A binder for this site has to cover exposed aromatic and aliphatic side chains while accommodating the charged and polar groups scattered among them. The site belongs to a DUF4426 domain-containing protein from Spongiibacteraceae and spreads over strands, loops and short helical stretches.

Target sequence: MLRHFLLSALLSLSCLTAIAQQQAEPSTPTEKQFGADTVYFSVLNTSFLSPDVARSYGLVRGDKKFLINVAIRRQQAGKDVAVEAQVTGSTSDLIHRTELEFLEVAEQDALYYIASFEIDNTEKRDFRLQIQAEGQRQSYDINFNKKLYVDE

The starting design is a 63-residue minibinder with two helices: PLRRSFLKGGSPAETEEAFAQYQQYRAILENSDEGDDSPSKVRARRAARLYIEFFERMIRRPQ

All structures and outcomes here are computed, and none has been confirmed by experiment. Each variant makes one swap in the incumbent, the best binder so far, and is compared with it.

Problem. Gly9, in the binder's opening loop, only grazes target Ser47 and Asp63. Make a call on Gly9Asn: keep, cut or indifferent?

Solution. Cut; predicted binding worsens. The variant cannot be placed reliably on the target, so its contacts are unknown. Glycine permits backbone angles that are harder for other residues, and this loop may need that freedom.

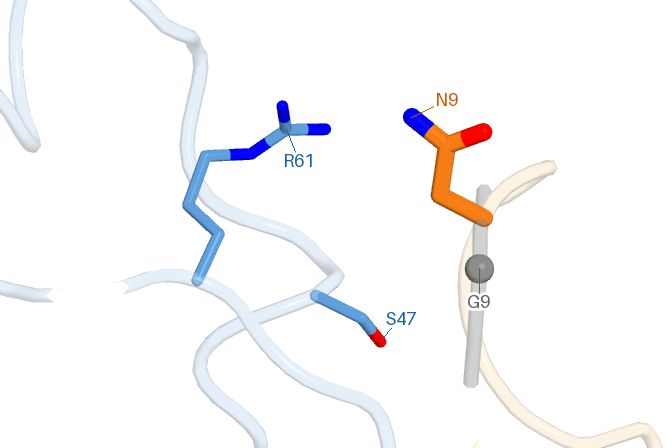
Gly9Asn near target Ser47 and Arg61, with the old residue in gray, the new one in orange and target residues in blue. Each close-up shows one of several predicted models, with close polar atoms joined by dashes; the text follows the consensus of the predictions, so the two can differ.

Problem. Glu17, on the binder's first helix, lightly touches target Ser27 and Tyr149. Would Glu17Tyr make the binder better?

Solution. Probably not; it looks far worse in the prediction, and no dependable complex emerges. The ring may be too bulky here, or the lost negative charge may matter.

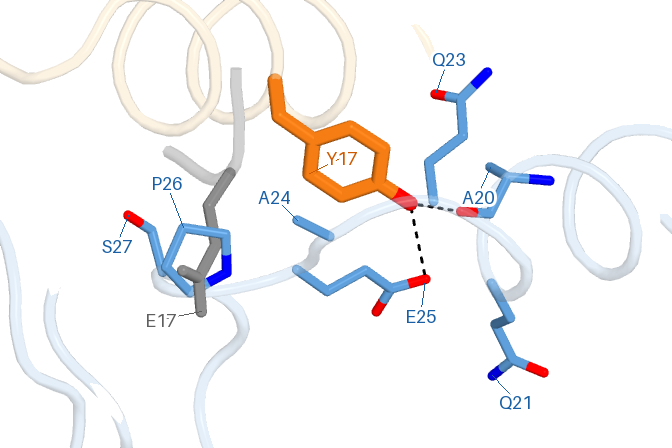
Glu17Tyr beside target residues including Gln23, Glu25, Pro26 and Ser27.

Problem. Gln21, one turn further along, brushes target Pro26, Ser27 and Thr28. Categorise Gln21Trp: affinity-enhancing, affinity-reducing or affinity-neutral?

Solution. Affinity-reducing, as modelled. The tryptophan lies against target Ser27, Thr28 and Pro29, and binder Gly9 gains a backbone hydrogen bond to target Ser47. These gains do not explain the decline, but they show that added contact need not improve a design.

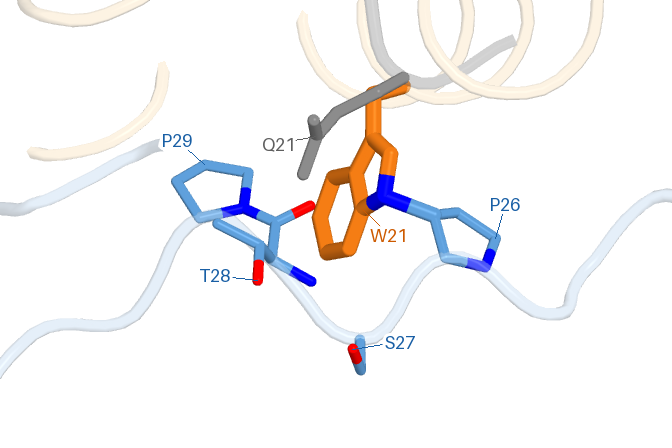
Gln21Trp alongside target Pro26, Ser27, Thr28 and Pro29.

Problem. Tyr51, on the binder's second helix, rests against Ser42 in a target strand. What would you expect Tyr51Leu to do to the strength of binding, if anything?

Solution. It is predicted to weaken it greatly, leaving no trustworthy binding arrangement. Leucine is hydrophobic but lacks tyrosine's reach, flat ring and hydroxyl, any of which could be needed here.

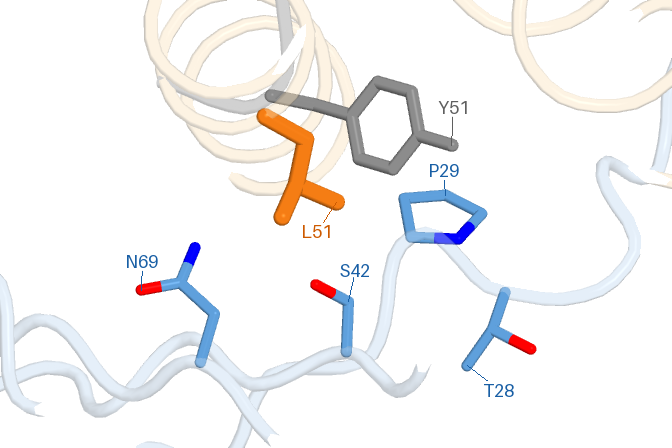
Tyr51Leu with target Thr28, Pro29, Ser42 and Asn69.

Problem. Glu17Asp shortens the binder's acidic side chain that skims target Ser27 and Tyr149. How does this variant bind compared with the incumbent?

Solution. It is predicted to bind about as well, so the incumbent stays. Asp17 forms a salt bridge with target Lys146, while binder Arg57 and Met58 gain contacts with target Tyr112. Set beside the tyrosine result, this suggests that position 17 suits an acid of either length.

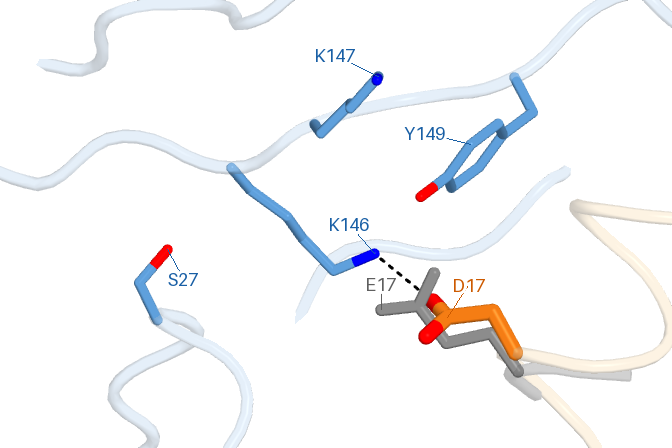
Glu17Asp near target Ser27, Lys146, Lys147 and Tyr149.

Problem. The backbone of binder Gly10, in the opening loop, hydrogen-bonds to target Ser47. What is your call on Gly10Thr: keep, cut or indifferent?

Solution. Cut; computed binding worsens, and the binder's placement becomes uncertain. A side chain may crowd this close approach or disfavor the loop's shape.

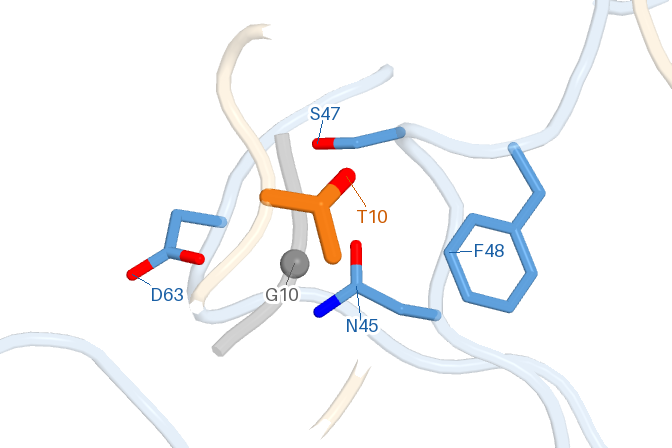
Gly10Thr with target Asn45, Ser47, Phe48 and Asp63.

Problem. Arg57, late in the binder's second helix, lies against target Glu107 and forms a salt bridge with it. Would Arg57Lys improve the binder?

Solution. Probably not; predicted binding looks unchanged, and arginine stays. Lysine preserves both the packing and the salt bridge, and binder Phe54 picks up target Leu44. Either positive side chain seems able to serve.

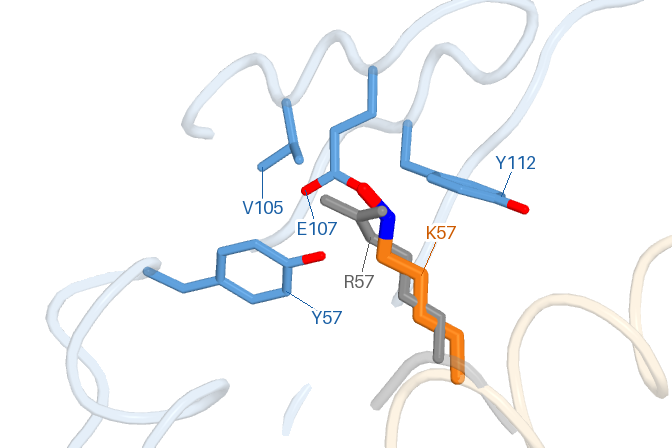
Arg57Lys among target Tyr57, Val105, Glu107 and Tyr112.

Problem. Leu50, on the binder's second helix, sits against Tyr40 and Arg73 on the target's strands. Is Leu50Phe affinity-enhancing, affinity-reducing or affinity-neutral?

Solution. Strongly affinity-enhancing in the prediction, and this variant becomes the incumbent. Phe50 keeps both partners and also reaches target Ala71 and Tyr112, so the broader ring probably fills space that leucine leaves open. Among other adjustments, binder Arg46 moves from target Tyr40 to Gln75, and binder Ser11 loses its hydrogen bond to target Tyr149.

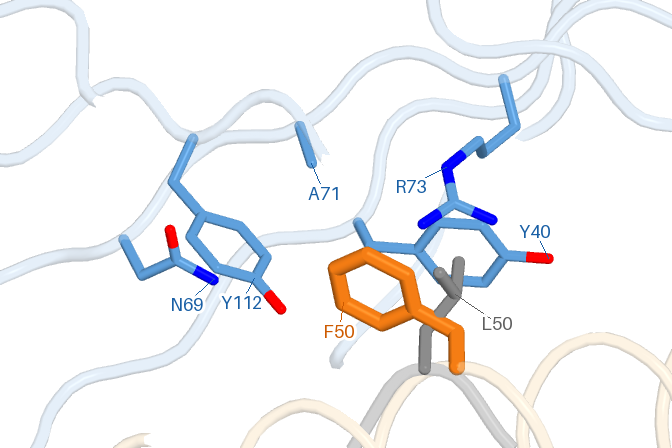
Leu50Phe with target Tyr40, Asn69, Ala71, Arg73 and Tyr112.

Problem. Ile59, at the end of the binder's second helix, leans on target Phe48. What effect on binding, if any, would you expect from Ile59His?

Solution. Probably none, according to the prediction, and the swap is not adopted. Histidine makes only glancing contact with target Phe48 and Ser50, suggesting that close packing from this position is dispensable.

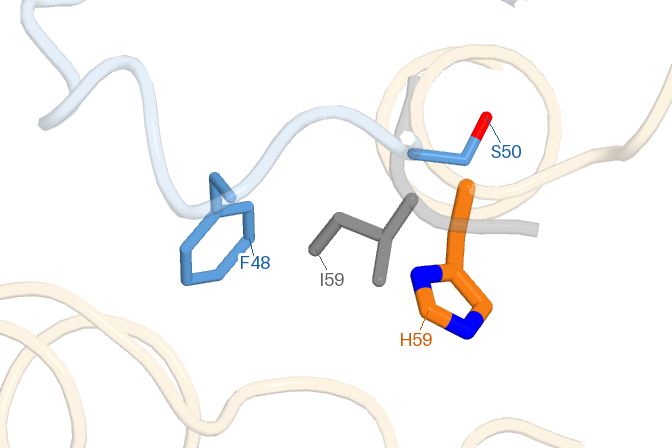
Ile59His beside target Phe48 and Ser50.

Problem. Binder Phe50 contacts target Tyr40, Ala71, Arg73 and Tyr112. How does the Phe50Asp variant bind relative to the incumbent?

Solution. It is predicted to bind far more weakly, with no reliable docking. Although target Arg73 offers a possible charge partner, aspartate is short and costly to strip of water. The order of phenylalanine, then leucine, then aspartate points to a need for broad hydrophobic coverage.

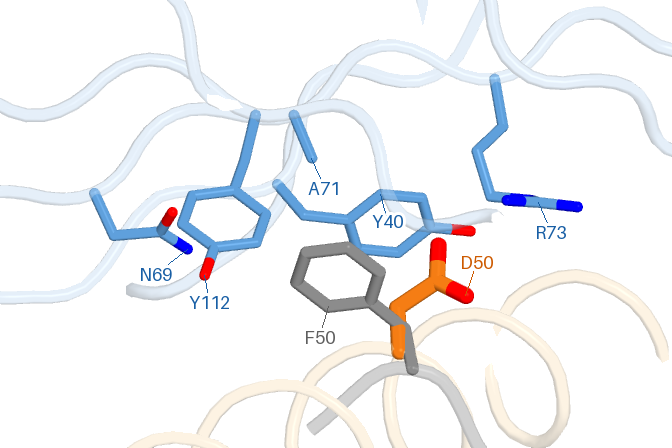
Phe50Asp with target Tyr40, Asn69, Ala71, Arg73 and Tyr112.

Problem. Arg46, on the binder's second helix, now touches target Gln75 and hydrogen-bonds to it. Make a call on Arg46Glu: keep, cut or indifferent?

Solution. Indifferent; modelled binding is flat, and the incumbent stands. Glutamate also hydrogen-bonds to Gln75, though it sits near the like charge of target Asp80, and binder Ala18 and Ile59 lose contact with target Phe48. Charge at position 46 apparently matters little.

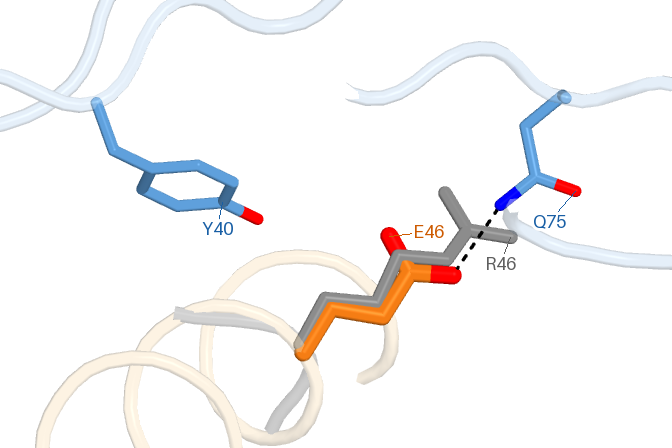
Arg46Glu near target Tyr40 and Gln75.

Problem. Binder Gly10 meets target Ser47 through a backbone hydrogen bond. Would Gly10Tyr make the binder better?

Solution. Probably not; predicted binding looks worse. Tyr10 rests on Ser47 and hydrogen-bonds to its backbone, but binder Leu7 loses its packing against target Phe48, as does binder Glu14 against target Asn45. Making room for the ring may disturb the surrounding fit.

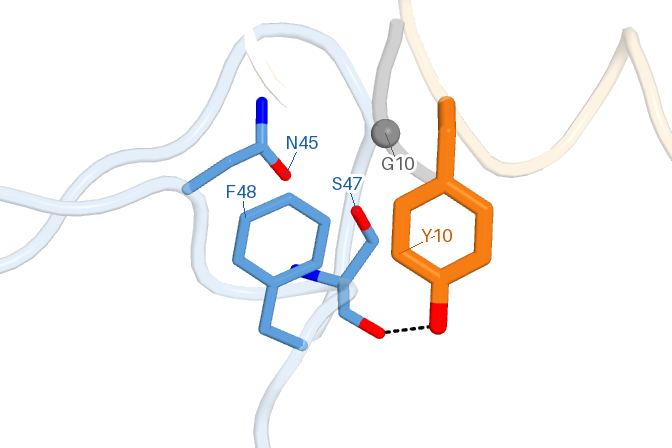
Gly10Tyr with target Asn45, Ser47 and Phe48.

Problem. Leu7, in the binder's opening loop, covers part of target Phe48. Categorise Leu7Gln: does it enhance affinity, reduce it or leave it alone?

Solution. It is computed to be affinity-neutral, and leucine stays. Gln7 makes no lasting target contact. Binder Gly9 loses a backbone hydrogen bond to target Ser47, while binder Arg43 gains contact with target Gln33. Like Ile59, Leu7 seems individually expendable.

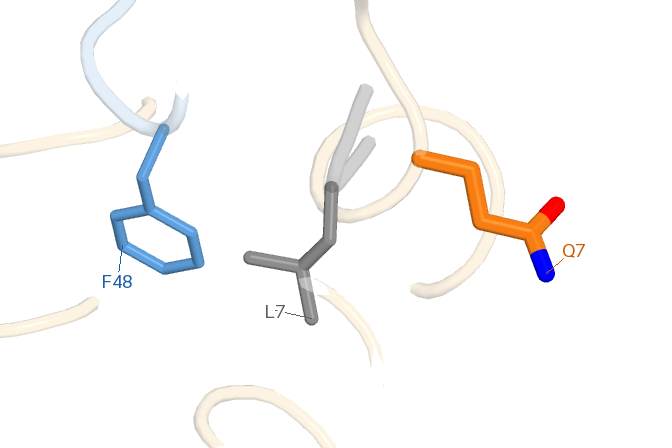
Leu7Gln beside target Phe48.

Problem. Arg46Asn puts a short, neutral amide in place of the binder arginine that bonds to target Gln75. What would you expect this to do to binding strength?

Solution. Probably nothing; the prediction is about level, so the incumbent remains. Asn46 only grazes target Tyr40, which binder Ala47 now contacts. With glutamate also tolerated, neither the positive charge nor the Gln75 bond appears essential.

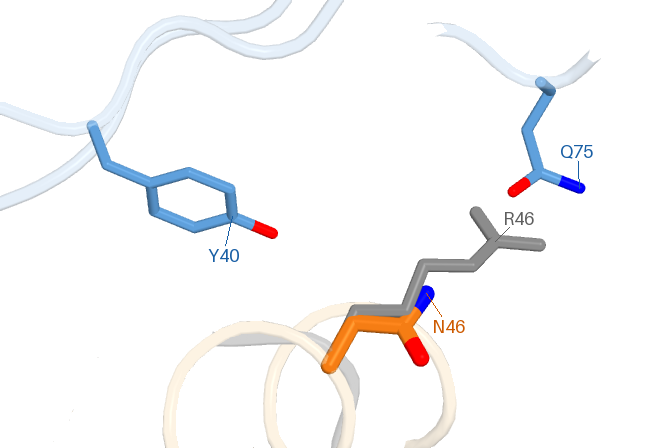
Arg46Asn near target Tyr40 and Gln75.

Problem. Gly10Trp places an indole ring where the binder's backbone bonds to target Ser47. How does this variant compare with the incumbent?

Solution. It binds more weakly, as modelled. The binder shifts on the target, and Trp10 merely brushes target Ser47 and Phe48. Binder Gly9, Ala13 and Glu14 lose contacts with target Ser47, Tyr149 and Asn45, respectively. Threonine, tyrosine and tryptophan all fall short, which suggests that glycine's small size or flexibility is what counts.

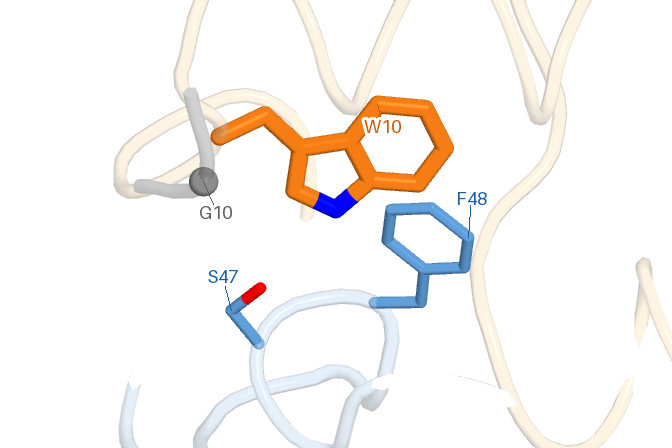
Gly10Trp near target Ser47 and Phe48, with the old binder laid onto the new pose.

Problem. Glu30, on the binder's first helix, has no persistent contact with the target. Your call on Glu30Ser: keep, cut or indifferent?

Solution. Indifferent; predicted binding is flat, and the swap is left behind. Serine finds no regular partner either, as fits a position outside the interface.

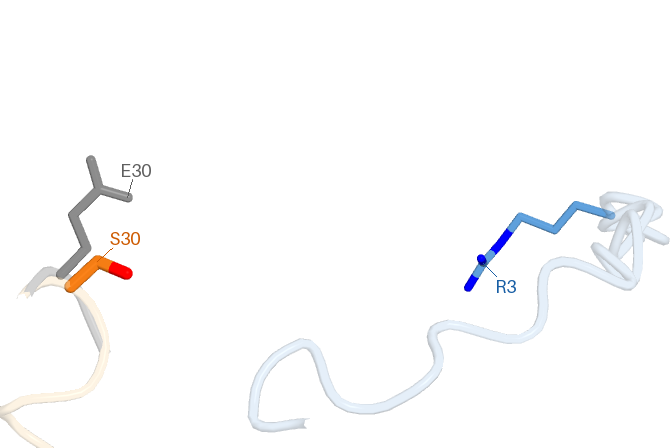
Glu30Ser with target Arg3.

Problem. Arg61, in the binder's tail after the second helix, makes slight contact with target Ser50. Would Arg61Gly make the binder better?

Solution. Probably, yes; predicted binding improves, and the swap joins Leu50Phe in the incumbent. Gly61 only skims target Ser50 and Val53. Binder Gly10 gains a backbone hydrogen bond to target Asp63, while binder Gly9 and Ala18 lose contacts with target Ser47 and Phe48, respectively. Removing a long side chain may let the tail settle, but the contacts give no clear explanation.

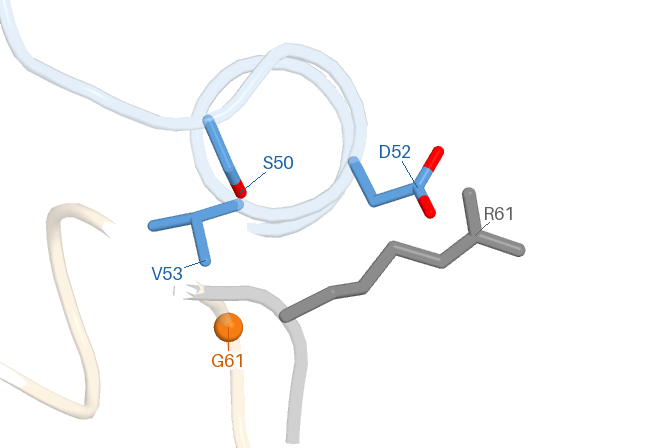
Arg61Gly near target Ser50, Asp52 and Val53.

Problem. Lys41, early in the binder's second helix, has no regular partner on the target. Is Lys41Ala affinity-enhancing, affinity-reducing or affinity-neutral?

Solution. Affinity-enhancing by prediction, and it is carried into the incumbent. Ala41 also stays clear of the target. Elsewhere, binder Ser11 regains its hydrogen bond to the backbone of target Tyr149 and packs against Tyr149 and Val150, while binder Gly10 and Glu14 lose their bonds to target Asp63 and Asn45, respectively. Alanine favors helices and may steady this one, though no direct contact accounts for the gain.

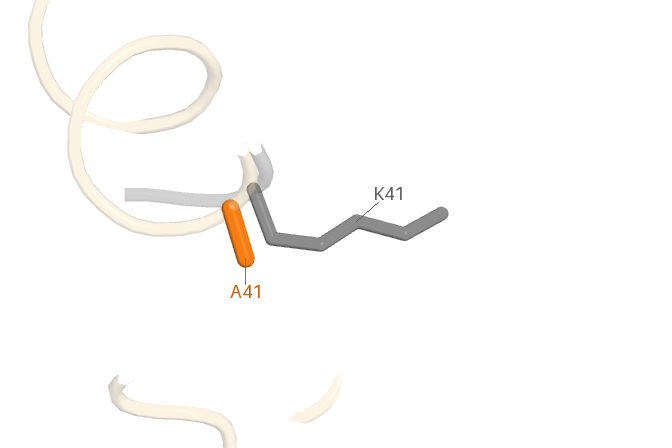
Lys41Ala, with no target residue close enough to be drawn.

Problem. Binder Arg57 now lies against target Glu107 and Tyr112, keeping its salt bridge to Glu107. What would you expect Arg57Tyr to do to binding, if anything?

Solution. It is predicted to weaken it, so arginine stays. The new ring contacts target Val53, Glu107 and Tyr112 and hydrogen-bonds to the target's own Tyr57. However, the salt bridge disappears, along with some binder packing against target Phe48 and Leu44. Since lysine is tolerated, positive charge is probably what this position contributes.

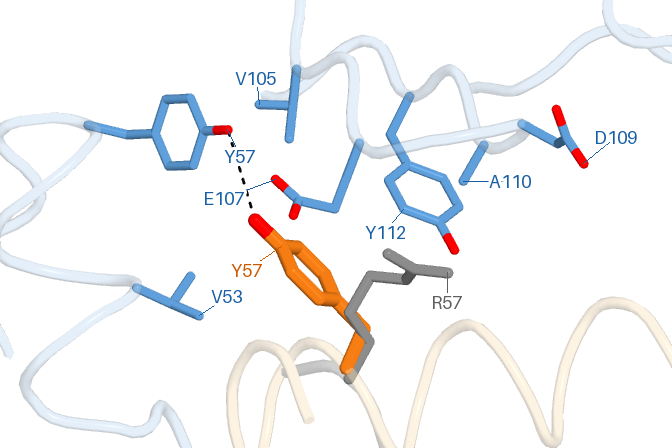
Arg57Tyr among target residues including Val53, Tyr57, Glu107 and Tyr112.

The best design overall carries Leu50Phe, Arg61Gly and Lys41Ala. It is predicted to bind far better than the start, and its interface is modelled with confidence.

Final sequence: PLRRSFLKGGSPAETEEAFAQYQQYRAILENSDEGDDSPSAVRARRAARFYIEFFERMIRGPQ

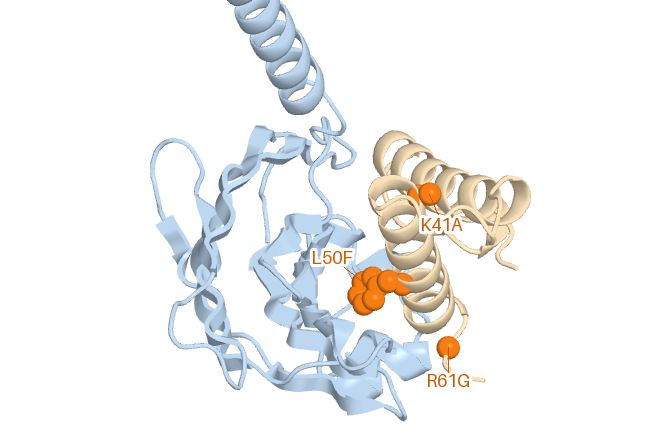
The whole final complex, with the target in pale blue, the binder in pale orange and the side chains that differ from the start as orange spheres.

For this target, the predictions favor a binder whose second helix presents aromatic side chains to the strands. Phenylalanine at 50 covers target Tyr40, Ala71, Arg73 and Tyr112. Tyrosine at 51 lies against target Thr30, Tyr40 and Ser42 and hydrogen-bonds to the backbone of Thr30 and Phe41. A positive side chain at 57 pairs with target Glu107. Binder Phe54 and Met58 add packing nearby, and Ser11, Ala13 and Glu14 gather around target Tyr149, although no swap tests these five.

Elsewhere in the binder, the predictions favor glycine at 9 and 10 beside target Ser47, an acid at 17 near target Lys146, and, for less certain reasons, alanine at 41 and glycine at 61. Positions 7, 30, 46 and 59 tolerate the swaps tried. The changes to avoid, on these predictions, are side chains on the two opening-loop glycines, large rings at 17 or 21, loss of the ring at 50 or 51, and trading the charge at 57 for extra packing.